Student: The target is small ribosomal subunit protein bS6 from Clostridia.

Target sequence: MDRKYEMVYILNPTLSDEELAAVTERIKTNVENTSATIDNVDDWGRKRLAYEIDDQKEGNYTVMSFSADAEAPKEIERLMKITDGVMRFLIVRQPA

Starting nanobody, numbered sequentially: QVQLVETGGGLVQPGGSLKLSCAASGSPSSKYMMGWYRQAPGKQRELVATMLPSGGTYSEDSVKGRFTISRDNAKNTVYLQMNSLKPEDTAVYYCNAESTRPGGGDYWGQGTQVTVSS

Modelled complex:
């Protein structure tokens, strides 16, 4: 039985529009390759960070909701850690 | 605009528990990505736990299983239940409300001191 998750990720604000699109597409592909189904992608846009990450005071926030088995979030976490341009991410399980 | 006030900090022995409260006013806290952060002397402020507007929660690995973020929308208040406290949890704890709109800022409380010491 699939569970519902949300991932918040923050992309480096110095990426060009082309680079941002490429990273976004890579993230979608990586998530879909883990057997997860992307339910929604919500662009929160450029926002000021609560604290500095990689010498940046802003970042591009995205919230992706997806459905997956319990094992997929671990693999998604691994993939996000090695994806250039991702400054920070977190994955939460949606409440029932 | 939202205003945040933290309460519940104090001195506690290792293994003890505290529950922090973040009372919000001026706007519903449920519209924001709410977070608890902490800053120990000489260290950078770090995320501890967060709650999305959807109600989904996240806790950093260092506190996972020990700290739980929750909310009471009727009281417009977000909580951090801290169990099994360790000396390394000693810090000033801050509540943060982050706008979900492009170009939106964030709002901080004044912080509450948590000290874990024998």
């Amino acid at each position: 039985m699939d569970r519902k998750y949300e991932m918040v990720y923050i992309l480096n604000p110095t990426l060009s529009d082309e680079e941002l699109a490429a990273v976004t597409e890579r993230i979608k592909t990586n998530v879909e390759n883990t057997s997860a189904t992307i339910d929604n992608v919500d662009d929160w846009g450029r926002k000021r960070l609560a604290y500095e990450i990689d010498d940046q005071k802003e970042g591009n926030y995205t919230v992706m909701s997806f459905s997956a088995d319990a094992e997929a979030p671990k693999e998604i976490e691994r993939l996000m850690k090695i994806t250039d341009g991702v400054m920070r991410f977190l994955i939460v399980r949606q409440p029932a | 605009q939202v205003q945040l006030v933290e309460t519940g900090g104090g001195l506690v022995q290792p293994g003890g528990s505290l529950k922090l409260s973040c009372a919000a006013s001026g706007s519903p806290s449920s519209k924001y990505m709410m977070g608890w952060y902490r800053q120990a002397p000489g260290k950078q402020r770090e995320l501890v736990a967060t709650m999305l507007p959807s109600g989904g929660t996240y806790s950093e690995d260092s506190v996972k299983g020990r700290f739980t973020i929750s909310r009471d929308n009727a009281k417009n208040t977000v909580y951090l239940q801290m169990n099994s406290l360790k000396p390394e949890d000693t810090a000033v704890y801050y509540c943060n409300a982050e706008s979900t709109r492009p170009g939106g800022g964030d709002y901080w409380g004044q912080g509450t001191q948590v000290t874990v010491s024998s």

Every structure and binding effect here is a computer prediction, not a measurement.

What does L52P do? The binder's L52, in CDR2, rests against target E6, V8 and V92.

Tutor: It ranks far lower, with no reliable placement on the target. Proline probably loses leucine's reach to the valines and may distort the backbone.

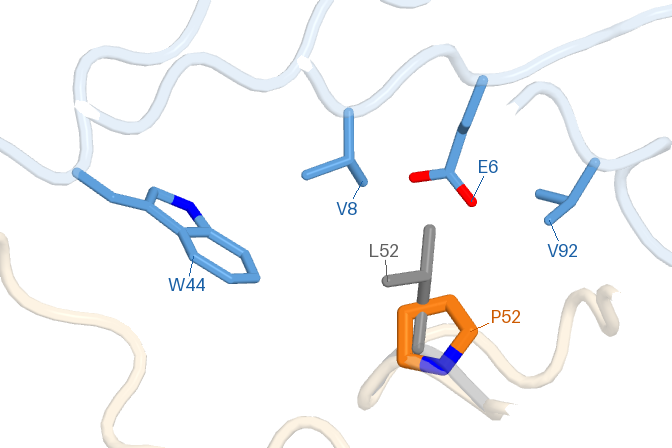
L52P overlaid on the earlier pose near E6, V8 and V92, with the old side chain gray, the new orange and target residues blue. Throughout, dashed lines are the polar contacts of just the one model drawn; the description keeps to bonds found in a majority of the models.

Student: And M33L/T100P? Binder M33 in CDR1 and T100 in CDR3 both lean on target W44.

Tutor: The pair ranks lower, and its pose is uncertain. Either substitution could disturb the fit around the tryptophan.

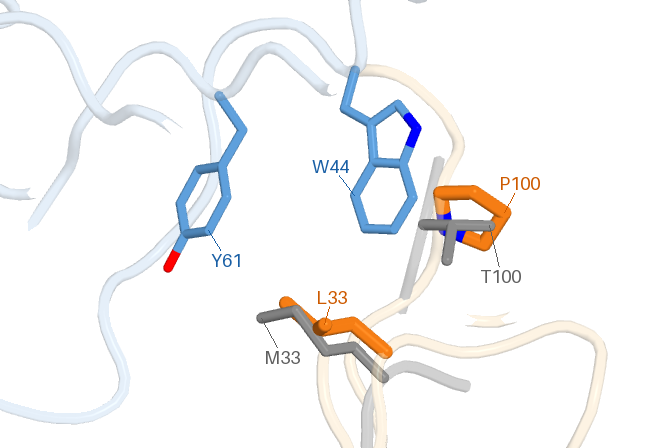
M33L/T100P beside target W44 and Y61.

Student: What about R101G/P102R in CDR3? R101 grazes target W44 and K47, while P102 sits against W44 and G45.

Tutor: This candidate ranks far higher and becomes the running best. R102 lies on target W44, forms a salt bridge with D43 and hydrogen-bonds to its backbone. G101 makes a backbone hydrogen bond to target K47. Elsewhere, binder Q44 bonds to the backbone of target E52, while bonds to target Y61 and R46 disappear. Charge pairing and loop flexibility may both contribute.

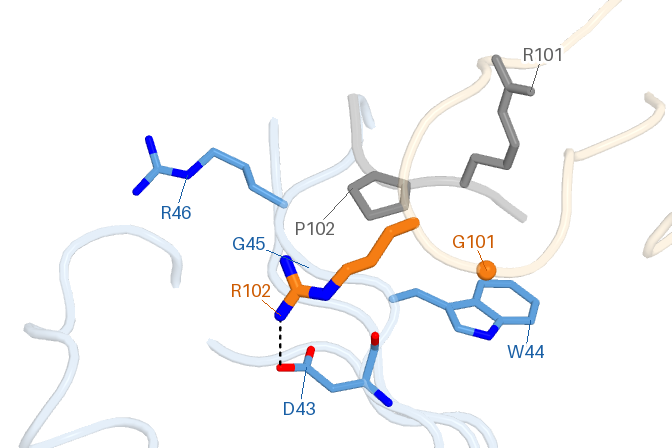
R101G/P102R near target D43, W44, G45 and R46.

Student: From there, G56A/R102H? G56 in CDR2 skims target V92, R93 and P95, and R102 engages D43 and W44.

Tutor: Binding is predicted to weaken sharply. A56 touches target V92, and H102 keeps the backbone bond to D43 but not the salt bridge. The missing charge or the added methyl could be responsible.

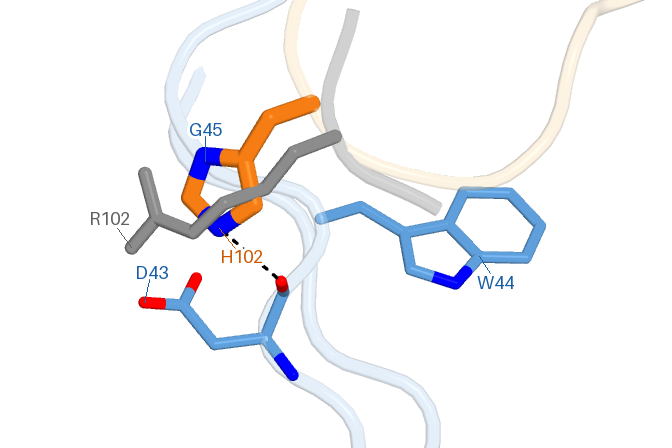
R102H beside target D43, W44 and G45.

Student: How does S54D/G55E fare? In CDR2, S54 hydrogen-bonds to target E6, and G55 brushes P95.

Tutor: It ranks much lower, without a dependable pose. The added negative charges plausibly repel target E6.

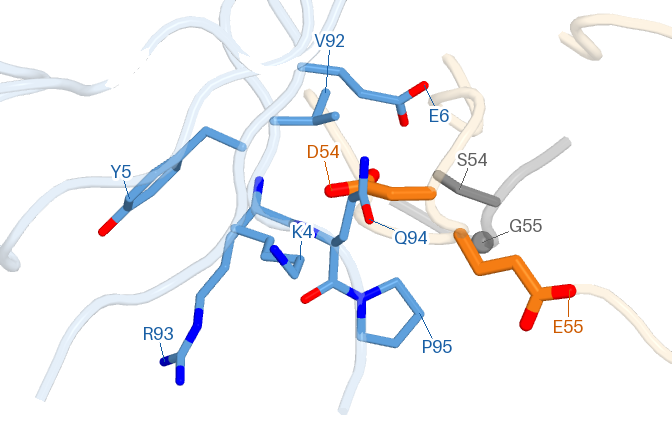
S54D/G55E overlaid on the earlier pose near target E6 and P95.

Student: And S54T, at that same contact with target E6?

Tutor: The ranking is about level, so serine stays. Threonine keeps the hydrogen bond and also packs against E6, suggesting its hydroxyl does the same job.

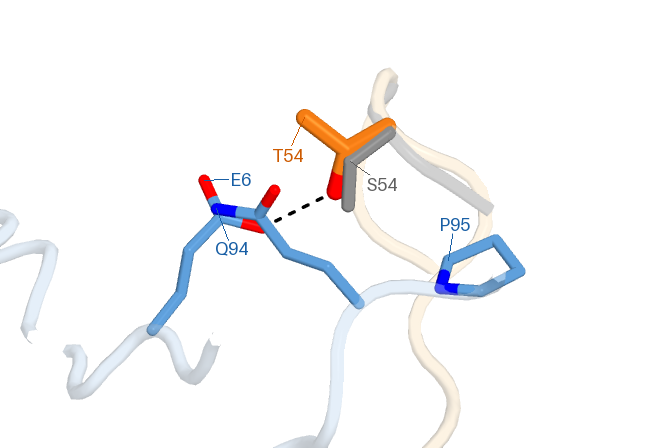
S54T near target E6, Q94 and P95.

Student: What of T57S/R102L? T57 in CDR2 lightly touches target V92 and R93, while R102 contacts D43 and W44.

Tutor: That ranks far lower. S57 only grazes target V92. L102 still meets W44 but loses D43, and binder G101 and Q44 lose their hydrogen bonds. Losing the charge pair is a likely cause, though T57S may contribute.

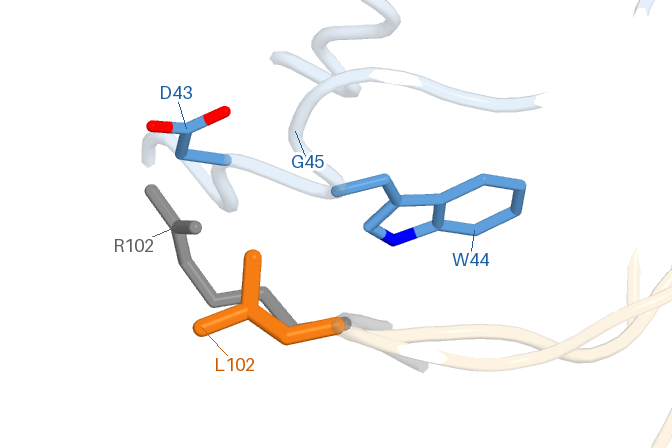
R102L beside target D43, W44 and G45.

Student: What happens with E98L? In the running best, this CDR3 glutamate hardly reaches target K47.

Tutor: It is predicted to strengthen binding greatly, giving a new running best. L98 nestles against target W44, K47 and Y61. Binder M33 also gains target V8, and binder R45 hydrogen-bonds to the backbone of target A50. Aromatic rings and lysine's hydrocarbon stem probably suit leucine better than a charged group.

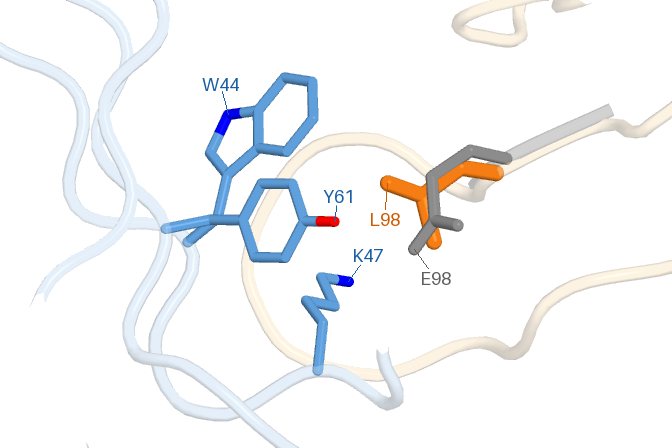
E98L among target W44, K47 and Y61.

Student: Building on that, S54N/G101D? S54 bonds to target E6, and G101's backbone to K47.

Tutor: The candidate ranks lower. Both bonds survive, while binder R102 shifts from target W44 toward D43 and G45. These contacts don't clearly explain the decline.

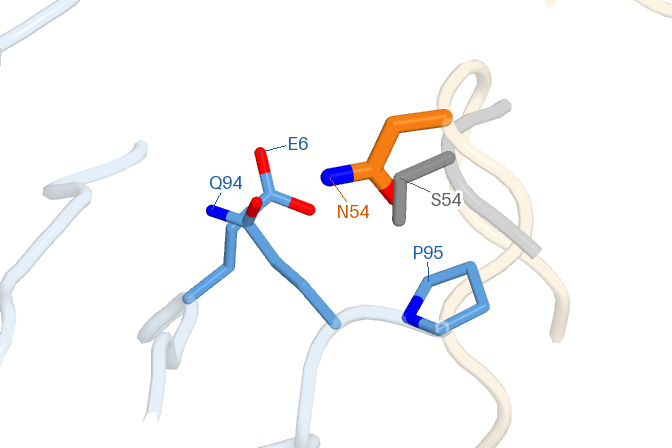
S54N near target E6, Q94 and P95.

Student: And L52Y/G56Y? L52 now contacts target E6 and V8, and G56 skims V92, R93 and P95.

Tutor: Predicted binding weakens greatly, and no trustworthy pose emerges. The bulky rings may crowd CDR2 off the target's strands.

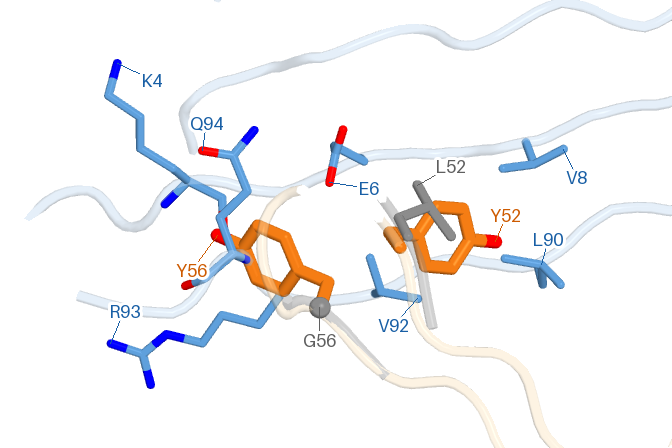
L52Y/G56Y overlaid on the earlier pose near target E6, V8 and V92.

Student: What about G101L, where the backbone bonds to target K47?

Tutor: It ranks about the same, and glycine is retained. The bond persists, presumably because it needs no particular side chain. Binder R102 leaves target W44 here too, so that shift alone probably doesn't explain the S54N/G101D result.

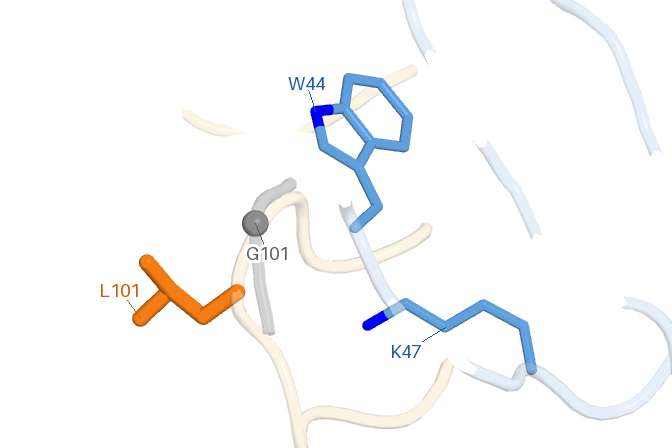
G101L beside target W44 and K47.

Student: And G56V by itself, at the glycine skimming target V92, R93 and P95?

Tutor: It ranks far lower. V56 presses against target E6, V92 and Q94, but binder R45 and Y58 lose hydrogen bonds to target A50 and R88, respectively. A side chain here may displace the binder or strain a turn that needs glycine.

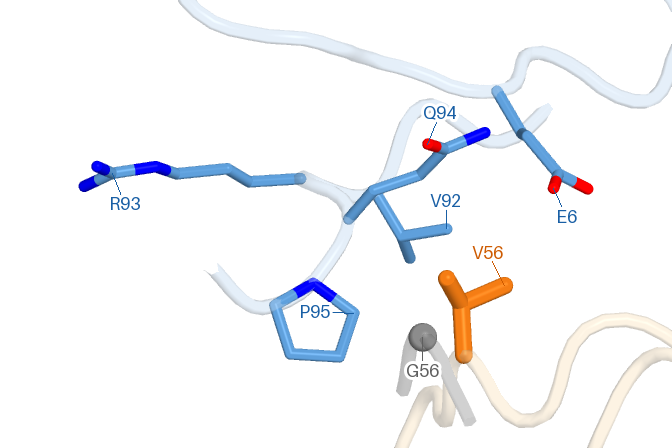
G56V near target E6, V92 and Q94.

Student: How about Y58E? This CDR2 tyrosine hydrogen-bonds to target R88 and lies against L90.

Tutor: Binding is predicted to weaken. E58 only brushes target I91 and V92, forming no salt bridge with R88, and binder R45 loses its bond to target A50. Glutamate apparently replaces neither the ring nor its hydroxyl.

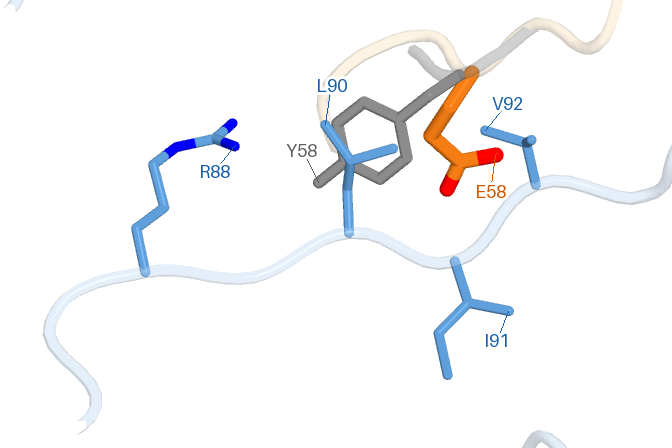
Y58E near target R88, L90, I91 and V92.

Student: Then M33R/Y58R? M33 touches target V8 and W44, and Y58 contacts R88 and L90.

Tutor: This ranks much lower, with the pose unresolved. R33 would bring charge into a nonpolar patch, and R58 could repel target R88.

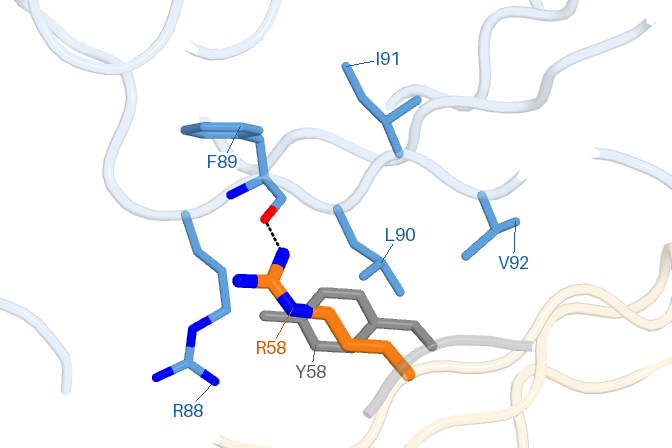
Y58R near target R88 and L90.

Student: What does Y58G do to that same contact with target R88 and L90?

Tutor: It ranks lower. Glycine scarcely touches target L90 and V92, and the R88 bond is gone. Together with Y58E, this suggests the tyrosine side chain itself contributes.

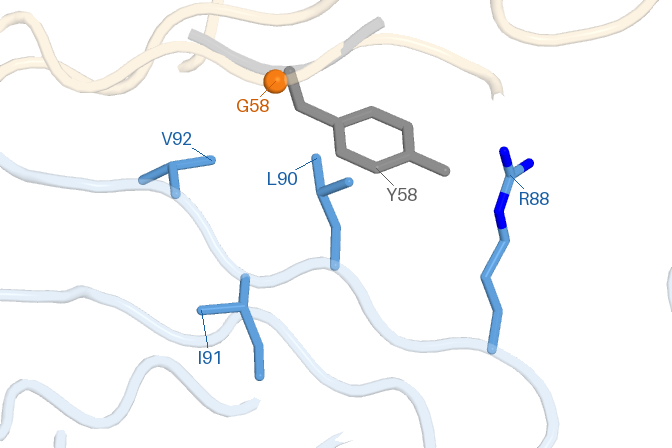
Y58G near target R88, L90 and V92.

Student: And L52N/R102K? L52 rests on target E6 and V8, and R102 pairs with D43 while lying on W44.

Tutor: The ranking falls steeply, and the placement is unreliable. Lysine keeps the charge, so polar asparagine beside target V8 is a suspect, but arginine's shape may matter too.

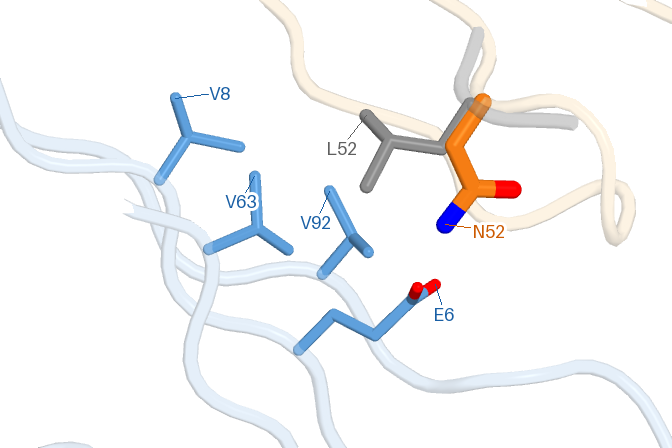
L52N overlaid on the earlier pose near target E6, V8 and V92.

Student: What about M33P/D106Y? M33 meets target V8 and W44, while D106 in CDR3 forms a salt bridge with R48.

Tutor: It is predicted to weaken binding markedly. P33 keeps target W44 but loses V8. Y106 packs against target L49 and A50 and hydrogen-bonds to Y61, giving up the salt bridge. Binder Y58 also loses its bond to target R88. The new contacts seemingly cannot offset those losses.

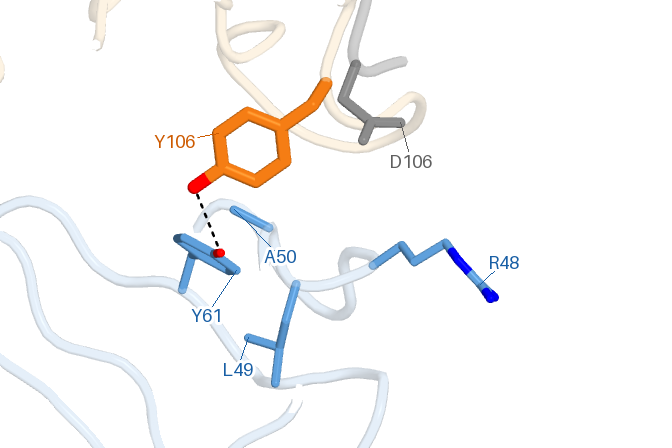
D106Y near target R48, L49, A50 and Y61.

Student: And M33E/G55F? M33 sits against target V8 and W44, and G55 just reaches P95.

Tutor: This candidate ranks far lower and has no convincing pose. Burying glutamate among nonpolar residues is probably costly, and phenylalanine may disrupt the CDR2 turn.

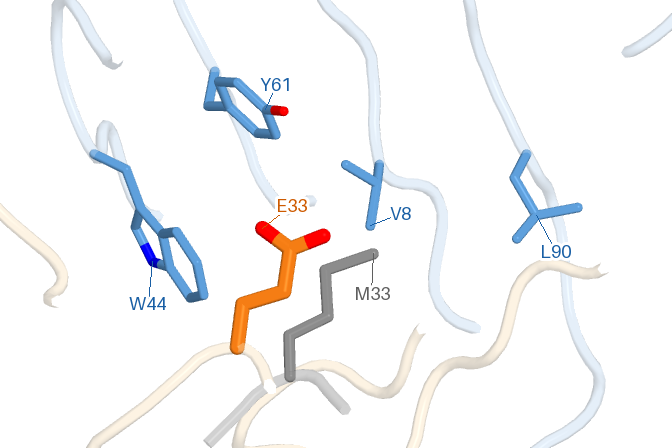
M33E near target V8, W44, Y61 and L90.

Student: How does Y58K/D106E do? Y58 contacts target R88 and L90, and D106 pairs with R48.

Tutor: Much lower in the ranking. K58 keeps target L90 but not R88. E106 merely grazes target R48, L49 and A50, and binder Q44 and R45 lose their backbone-directed bonds to that loop. Keeping the negative charge doesn't preserve the salt bridge here, though either substitution could explain the drop.

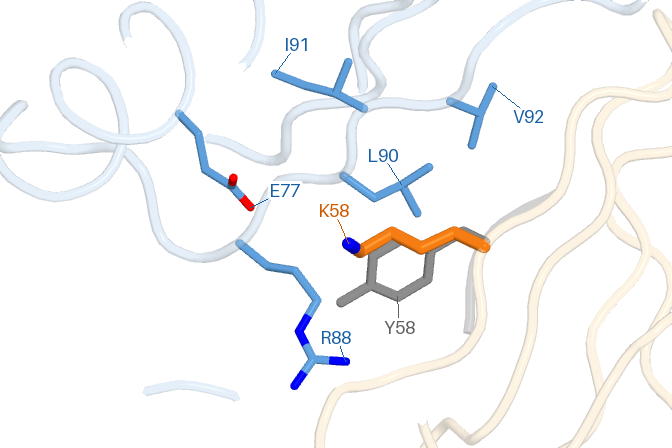
Y58K near target R88 and L90.

Student: Which design comes out best overall, and what does this target want?

Tutor: The best carries E98L/R101G/P102R. It ranks far higher than the start, with a confidently predicted interface.

Final sequence: QVQLVETGGGLVQPGGSLKLSCAASGSPSSKYMMGWYRQAPGKQRELVATMLPSGGTYSEDSVKGRFTISRDNAKNTVYLQMNSLKPEDTAVYYCNALSTGRGGGDYWGQGTQVTVSS

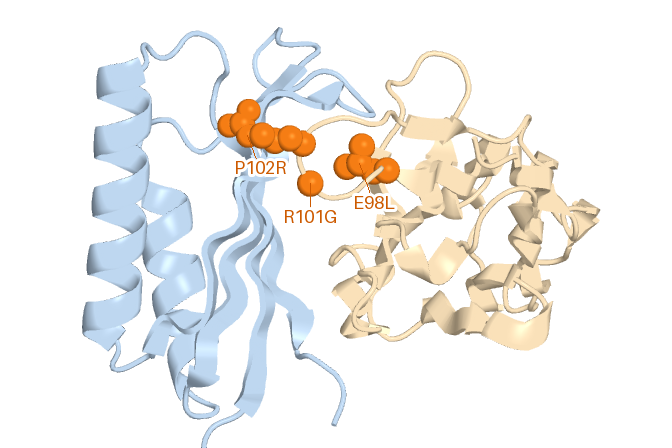
The final complex, with the target pale blue, the binder pale orange and the substituted side chains as orange spheres.

Tutor: The predictions favor nonpolar side chains over the target's strands, most clearly binder L98 against target W44, K47 and Y61. Binder M33 and L52 cover target V8, and Y58 combines a ring against target L90 with a hydroxyl for R88.

Around these, they favor binder R102 opposite target D43, D106 opposite R48, and serine or threonine at binder 54 for target E6. The evidence for M33, L52, R102 and D106 comes mostly from paired substitutions, so it is less certain. The CDR3 backbone bonds to target K47, with glycine or leucine tolerated at binder 101. Framework residues Y37, Q44, R45 and W108 hold the target's A50–E52 loop, and binder E60 pairs with target R88.

The predictions argue against proline at binder 52, bulk at 56 and replacing Y58, and probably against charge at 33 or acids near target E6. Extra contacts are not enough if making them disturbs the rest of the interface.